# Refining a nanobody against a Bacillaceae UPF0435 protein

The starting design is a nanobody that rests all three of its binding loops, the CDRs, against a helical surface of its target, the UPF0435 protein SAMN05421781_0225 from Bacillaceae. Nothing here has been assayed: the structures and all effects on binding are a model's predictions.

Target sequence: MSLEQANRDNLDYMITDLQKKLQIVNVSVMKPEHFDVDQYHEIKEIYDMVDSKNNISVSEMQAIVSELGHLRKG

Starting design: EVQLVESGGGLVKPGGSLRLSCAASGFTISYLRMAWFRQAPGKEREFVSKILGAGLTDYADSVKGRFTISRDNAKNSLYLQMNSLRAEDTAVYYCARRYYEGGRPKEIWGQGTLVTVSS

In silico complex, binder last:
């Protein structure tokens, strides 16, 4: 539940939860293993922005996916 | 040498507009997370706006709808367009890069540019 510590388990949780929150059908484009723990704080910033929103527009969703794509390692 | 240099501040009447610029040197701002902060006299520095690596933006509630952050990669510069200015916007405005390196927080700040909104 607490996402304050930068570790692999928390990163995997955030990516998996982002898949659900962003309603990503093809999860192969956003898997936890595509992200390194050294990117934790960058990913958490995006996660917190998404988690704070009641509704996400199509254009916001596209921008968020683009930000995650910018961070992935593969 | 790594530097951020703000410009464009000045005196403006309520309801007016200003465009702040932040020129980066010693590093390239493309795909970096950048932000604007401000500090009014006697107050703590507060968040104004940020832009993430692929262009996602966010704003403090007090400026949302009035301020617009943008980046020009060719000029290696960050901008803040400020419209419908109010007396409460009076502050020194700072450009910043805040990031983590090896798990440690790192910060690069400019020297600031003063914006005064007064009749």

Residues are numbered sequentially along each chain, without an antibody scheme. In CDR2, the backbone from Gly53 to Leu56 hydrogen-bonds to target Glu67, while Leu52, Leu56 and Asp58 gather around target Met49. The binder's Arg33 and Lys50 form salt bridges with target Glu45. At the edges, Tyr31 in CDR1 meets target His70, and Tyr100 in CDR3 lies against target His41.

## Step 1: Positions 53 and 56 in CDR2

Mutating Gly53 to Arg and Leu56 to His gives a design that ranks far lower than the start. No reliable pose emerges, so the new contacts are unknown. Histidine may be too polar for the patch that leucine covers, formed by target Met49, Ala63 and Ile64, but the arginine could also be responsible.

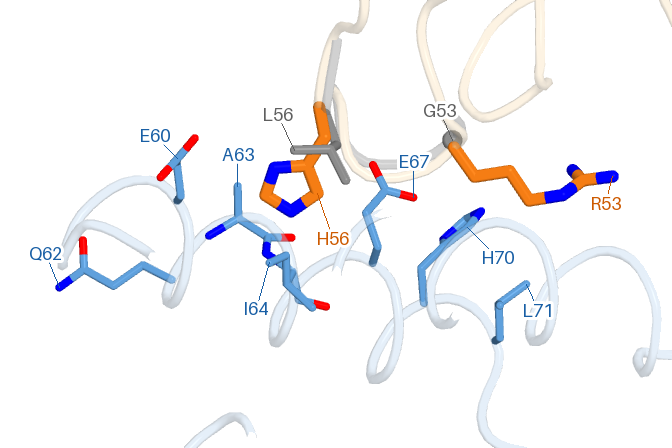
Gly53 to Arg and Leu56 to His, overlaid on the earlier pose, with old side chains gray, new ones orange and target residues, including Ala63, Ile64 and Glu67, blue. These views use one predicted model apiece and draw its polar contacts as dashes; the description keeps to bonds found in a majority of the models.

## Step 2: Positions 31 and 33 in CDR1

With Tyr31 to Asn and Arg33 to Lys, predicted affinity is about the same. Asparagine still touches target His70, though the backbone hydrogen bond disappears. Lysine gives up the packing against target Glu42 but keeps the salt bridge to Glu45, suggesting that positive charge is what counts here. The start remains the best design so far.

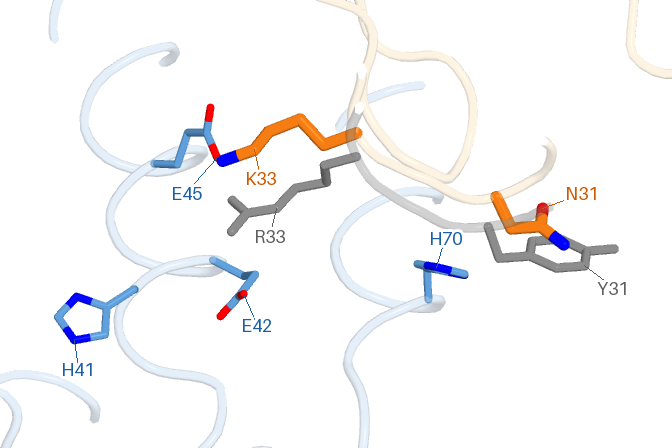
Tyr31 to Asn and Arg33 to Lys, with target Glu42, Glu45 and His70.

## Step 3: Position 52 in CDR2

The predicted effect of Leu52 to His is negative. Leucine sits against target Met49 and Glu67, whereas the variant cannot be placed with confidence. A rigid, polar ring is probably a poor substitute beside the hydrophobic methionine.

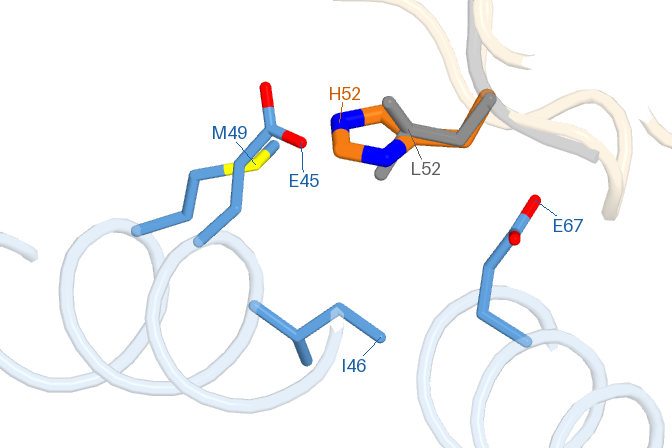
Leu52 to His, overlaid on the earlier pose, with target Glu45, Met49 and Glu67.

## Step 4: Position 31 in CDR1 and 103 in CDR3

Combining Tyr31 to Gly with Gly103 to Leu gives higher predicted affinity. Position 31 loses its packing against target His70 but retains the backbone hydrogen bond. Position 103, previously without a steady partner, now reaches target Ala6. That added hydrophobic contact is a plausible cause, although neither mutation is tested alone. Both are carried forward.

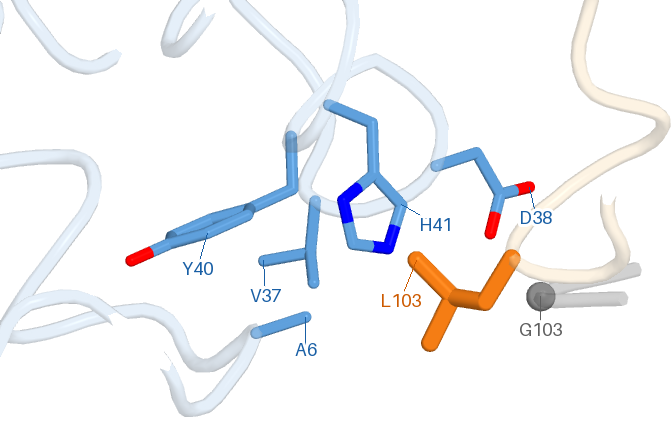
Gly103 to Leu, with target Ala6, Asp38 and His41.

## Step 5: Position 55 in CDR2 and 102 in CDR3

A variant with Gly55 to Lys and Gly102 to His ranks lower than the best design so far. Lysine touches target Ala63, but glycine's backbone hydrogen bond to target Glu67 is lost. Histidine only grazes target Asp38, as its predecessor does. Binder Gly31 and Arg33 lose hydrogen bonds too, so a side chain at 55 may disturb how the whole nanobody sits.

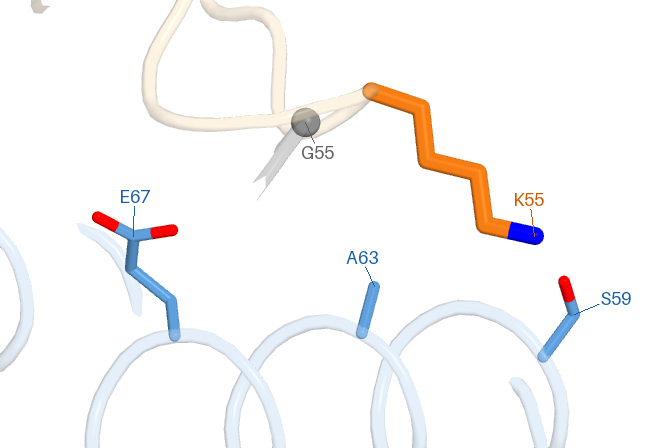
Gly55 to Lys, with target Ser59, Ala63 and Glu67.

## Step 6: Position 98 in CDR3

Arg98 to Tyr has a positive predicted effect. Arginine makes no steady target contact, while tyrosine lies against target Glu45 and hydrogen-bonds to it. The rest of CDR3 seems to settle in as well: Tyr100 gains target Glu42, and Leu103 gains target Asp38 and His41. Even near an acidic surface, a well-placed neutral donor can offer more than an unpaired positive charge. Tyr98 is kept.

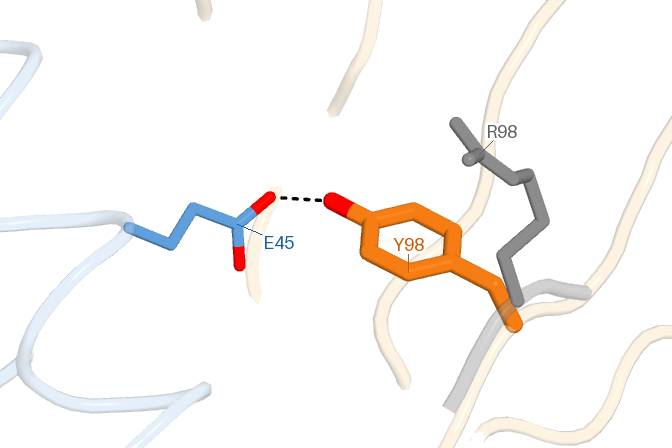
Arg98 to Tyr, with target Glu45.

## Step 7: Position 33 in CDR1 and 103 in CDR3

After Arg33 to Tyr and Leu103 to Met, predicted affinity is far lower. The variant has no dependable pose to inspect. In the best design so far, Arg33 forms salt bridges with target Glu42 and Glu45, which neutral tyrosine cannot do. Methionine may also fit less well than leucine against target Ala6, Asp38 and His41.

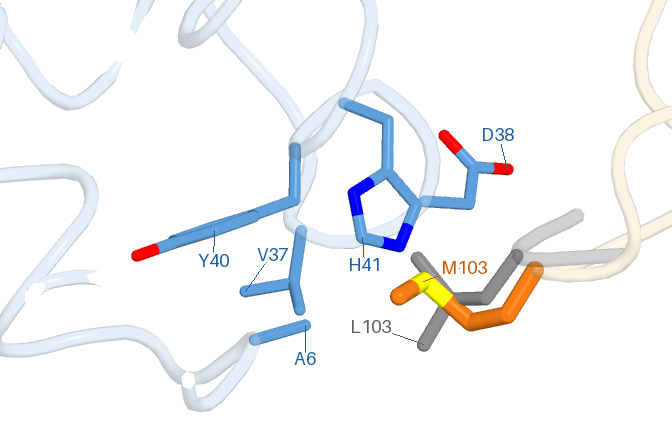
Leu103 to Met, overlaid on the earlier pose, with target Ala6, Asp38 and His41.

## Step 8: Position 54 in CDR2

Ala54 to Met leaves the ranking essentially unchanged. Methionine preserves alanine's contacts with target Ser66 and Glu67, including the backbone hydrogen bond, and extends to target His70. An extra contact does not necessarily bring a predicted gain, and alanine stays in the best design so far.

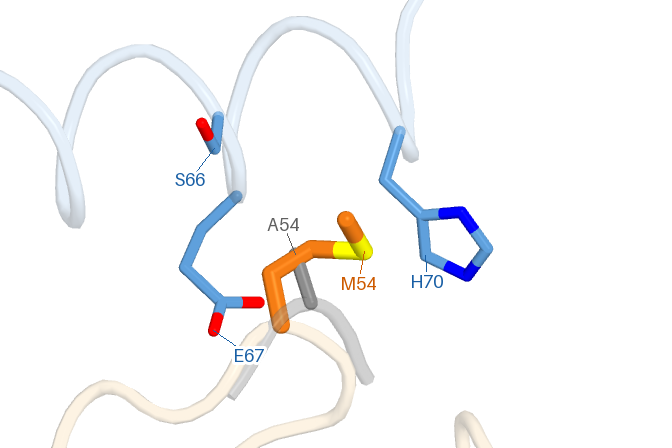
Ala54 to Met, with target Ser66, Glu67 and His70.

## Step 9: Position 56 in CDR2

The predicted effect of Leu56 to Phe is strongly negative. Leucine nestles among target Met49, Ala63, Ile64 and Glu67, while the variant's placement is too uncertain to assign contacts. Both side chains are hydrophobic, so the likely difficulty is the ring's size and flat shape.

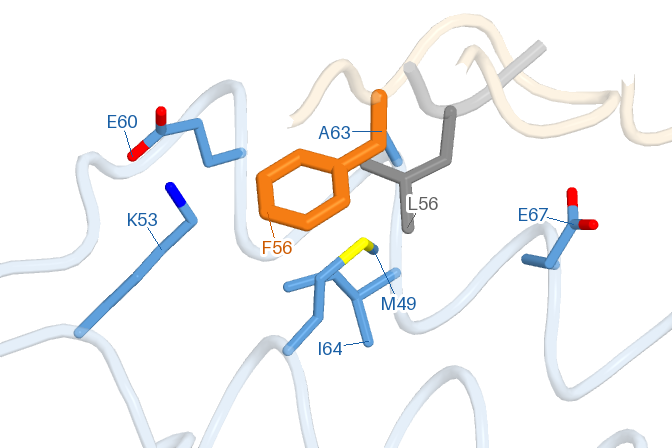
Leu56 to Phe, with target Met49, Ala63, Ile64 and Glu67.

## Step 10: Positions 100 and 102 in CDR3

Together, Tyr100 to Asn and Gly102 to Asp make the design rank far lower. The smaller asparagine keeps target His41 but loses Glu42, and position 102 no longer brushes target Asp38. Binder Leu103 also comes away from target Ala6 and His41. Both the missing aromatic surface and a new negative charge near acidic target residues could loosen CDR3.

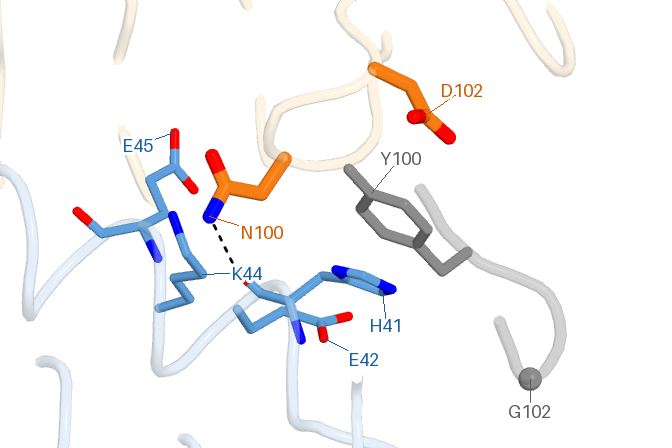
Tyr100 to Asn and Gly102 to Asp, with the previous binder overlaid on the new pose beside target His41, Glu42 and Glu45.

## Step 11: Position 54 in CDR2 and 105 in CDR3

With Ala54 to Val and Pro105 to Leu, predicted affinity is much lower. Valine trades target Ser66 for Ala63, and binder positions 54 and 56 lose their backbone hydrogen bonds to target Glu67. Valine branches next to the backbone and may distort this turn. Position 105 has no steady target contact before or after, but removing its proline could reshape CDR3.

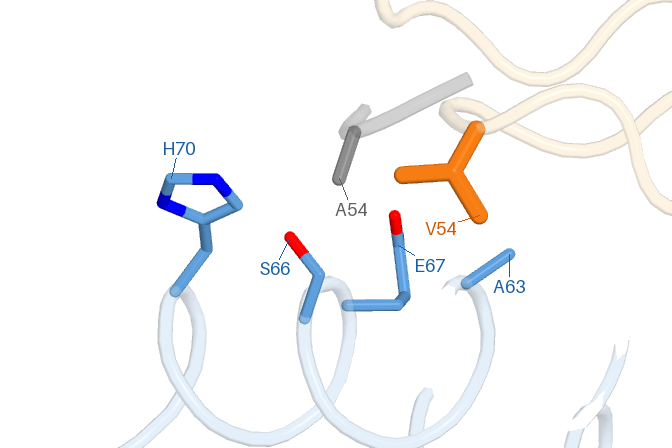
Ala54 to Val, with target Ala63, Ser66 and Glu67.

## Step 12: Position 56 in CDR2

Changing Leu56 to Ile produces a design that ranks far lower. Isoleucine still covers target Met49, Ala63 and Ile64, but loses the packing and backbone hydrogen bond with Glu67. Binder Gly55 and Gly31 also lose their hydrogen bonds to the target, and a new salt bridge from binder Arg33 to target Glu67 does not compensate. Simply moving a branch nearer the backbone appears to unsettle the loop.

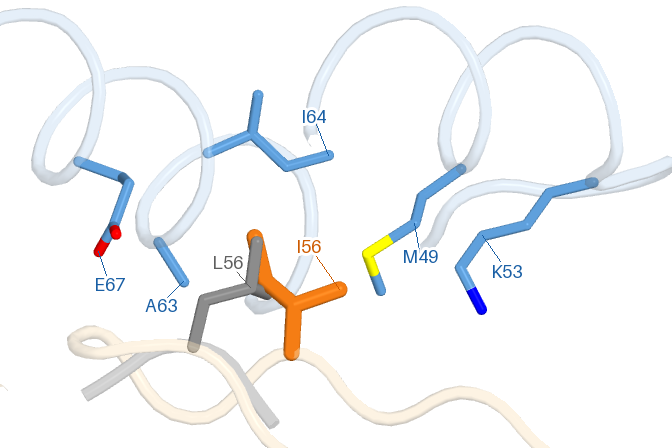
Leu56 to Ile, with target Met49, Ala63, Ile64 and Glu67.

## Step 13: Positions 53 and 54 in CDR2

With Gly53 to Pro and Ala54 to Met, the design ranks higher. Both new side chains rest against target His70, although position 53 gives up its backbone hydrogen bond to target Glu67, and binder Gly31 its bond to target His70. Methionine alone makes little difference in step 8, so the gain points to proline, by itself or in partnership. Its ring may stiffen the loop in a useful shape. Both mutations are carried forward.

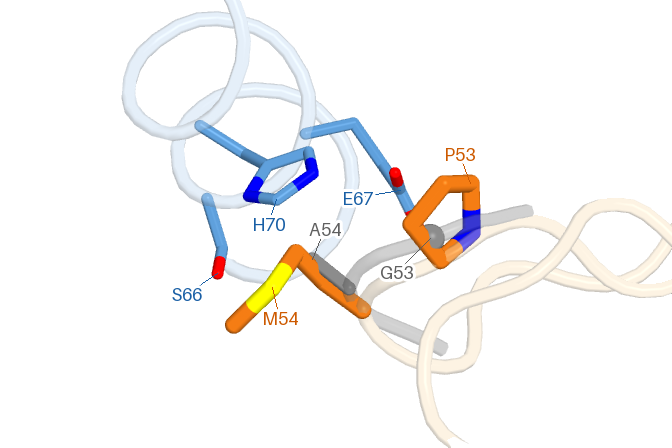
Gly53 to Pro and Ala54 to Met, with target Ser66, Glu67 and His70.

## Step 14: Position 56 in CDR2 and 102 in CDR3

Pairing Leu56 to Tyr with Gly102 to Arg has a negative predicted effect. Tyrosine gains a hydrogen bond to target Glu60 but leaves Ala63, and arginine finds no steady partner. Binder Leu52 loses contact with target Glu45, while binder Lys64 comes close to target Lys53. The larger ring may shift the nanobody and bring those like charges together, though its effect is not isolated.

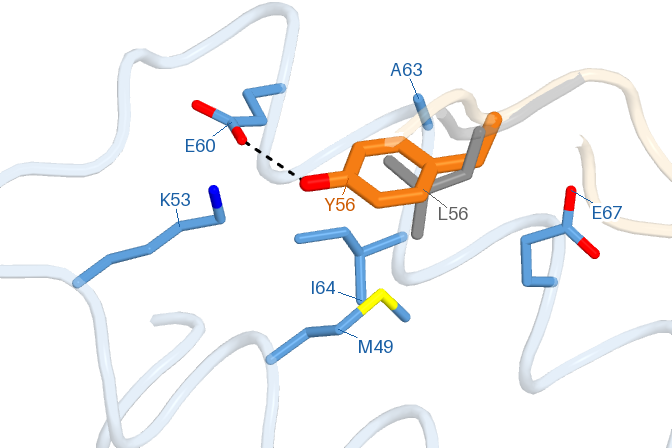
Leu56 to Tyr, with target Met49, Lys53, Glu60 and Ala63.

## Step 15: Position 50 in CDR2 and 98 in CDR3

Lys50 to Trp and Tyr98 to His leave predicted affinity far lower. Tryptophan still touches target Glu45 but cannot replace lysine's salt bridge. The shorter histidine hardly reaches that glutamate and loses tyrosine's hydrogen bond. Each mutation removes a polar partner from the same carboxylate, which probably explains the drop.

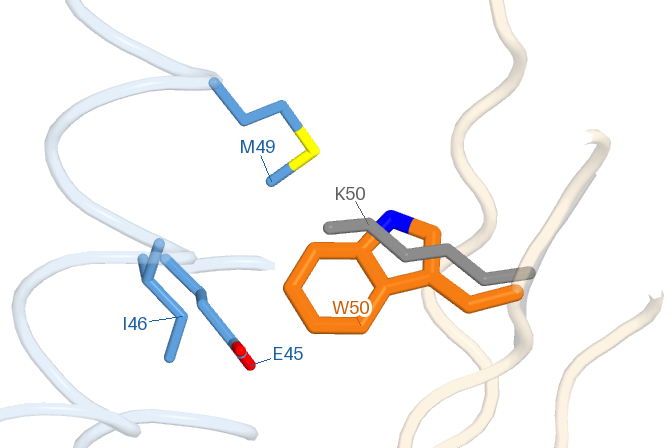
Lys50 to Trp, with target Glu45, Ile46 and Met49.

## Step 16: Position 32 in CDR1 and 54 in CDR2

For Leu32 to Glu with Met54 to Arg, the predicted effect is roughly neutral. Neither residue at 32 steadily engages the target. Arginine keeps methionine's contacts with target Ser66, Glu67 and His70 and adds a hydrogen bond to Ser66, suggesting that another long, flexible side chain can fit. Neither mutation is kept.

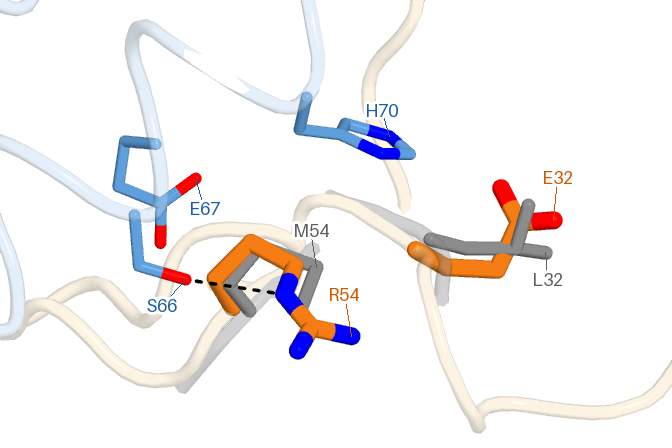
Leu32 to Glu and Met54 to Arg, with target Ser66, Glu67 and His70.

## What this target wants from a binder

The best design overall comes from step 13 and carries Tyr31 to Gly, Gly53 to Pro, Ala54 to Met, Arg98 to Tyr and Gly103 to Leu. It ranks far higher than the start, and its interface is predicted with confidence.

Final design: EVQLVESGGGLVKPGGSLRLSCAASGFTISGLRMAWFRQAPGKEREFVSKILPMGLTDYADSVKGRFTISRDNAKNSLYLQMNSLRAEDTAVYYCARYYYEGLRPKEIWGQGTLVTVSS

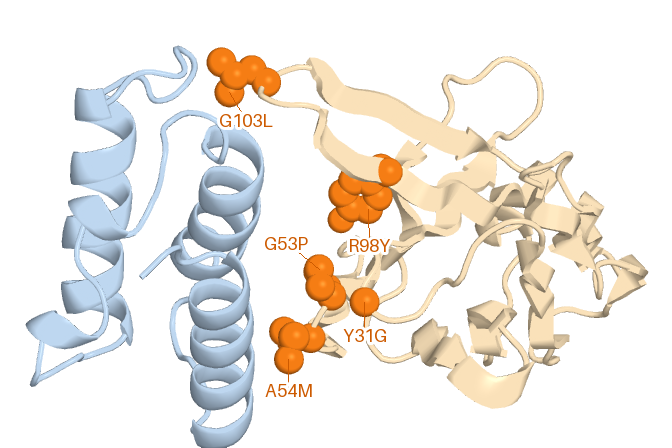
The whole final complex, with the target pale blue, the binder pale orange and side chains that differ from the start as orange spheres.

Around target Glu45, the predictions favor positive charges at binder positions 33 and 50 and a hydrogen-bonding tyrosine at 98. Nearby, they favor an aromatic ring at binder position 100 against target His41 and Glu42, and leucine at binder position 103 reaching target Ala6, Asp38 and His41.

In CDR2, they favor a backbone at 54 to 56 that hydrogen-bonds to target Glu67, with glycine at 55 and leucines at 52 and 56. Proline at 53 and a long, flexible side chain at 54 cover target His70.

The changes to avoid, on these predictions, are aromatic rings or isoleucine at 56 and histidine at 52. Paired mutations also argue, less directly, against valine at 54, lysine at 55, replacing binder Gly102, shrinking Tyr100 or taking polar partners away from target Glu45.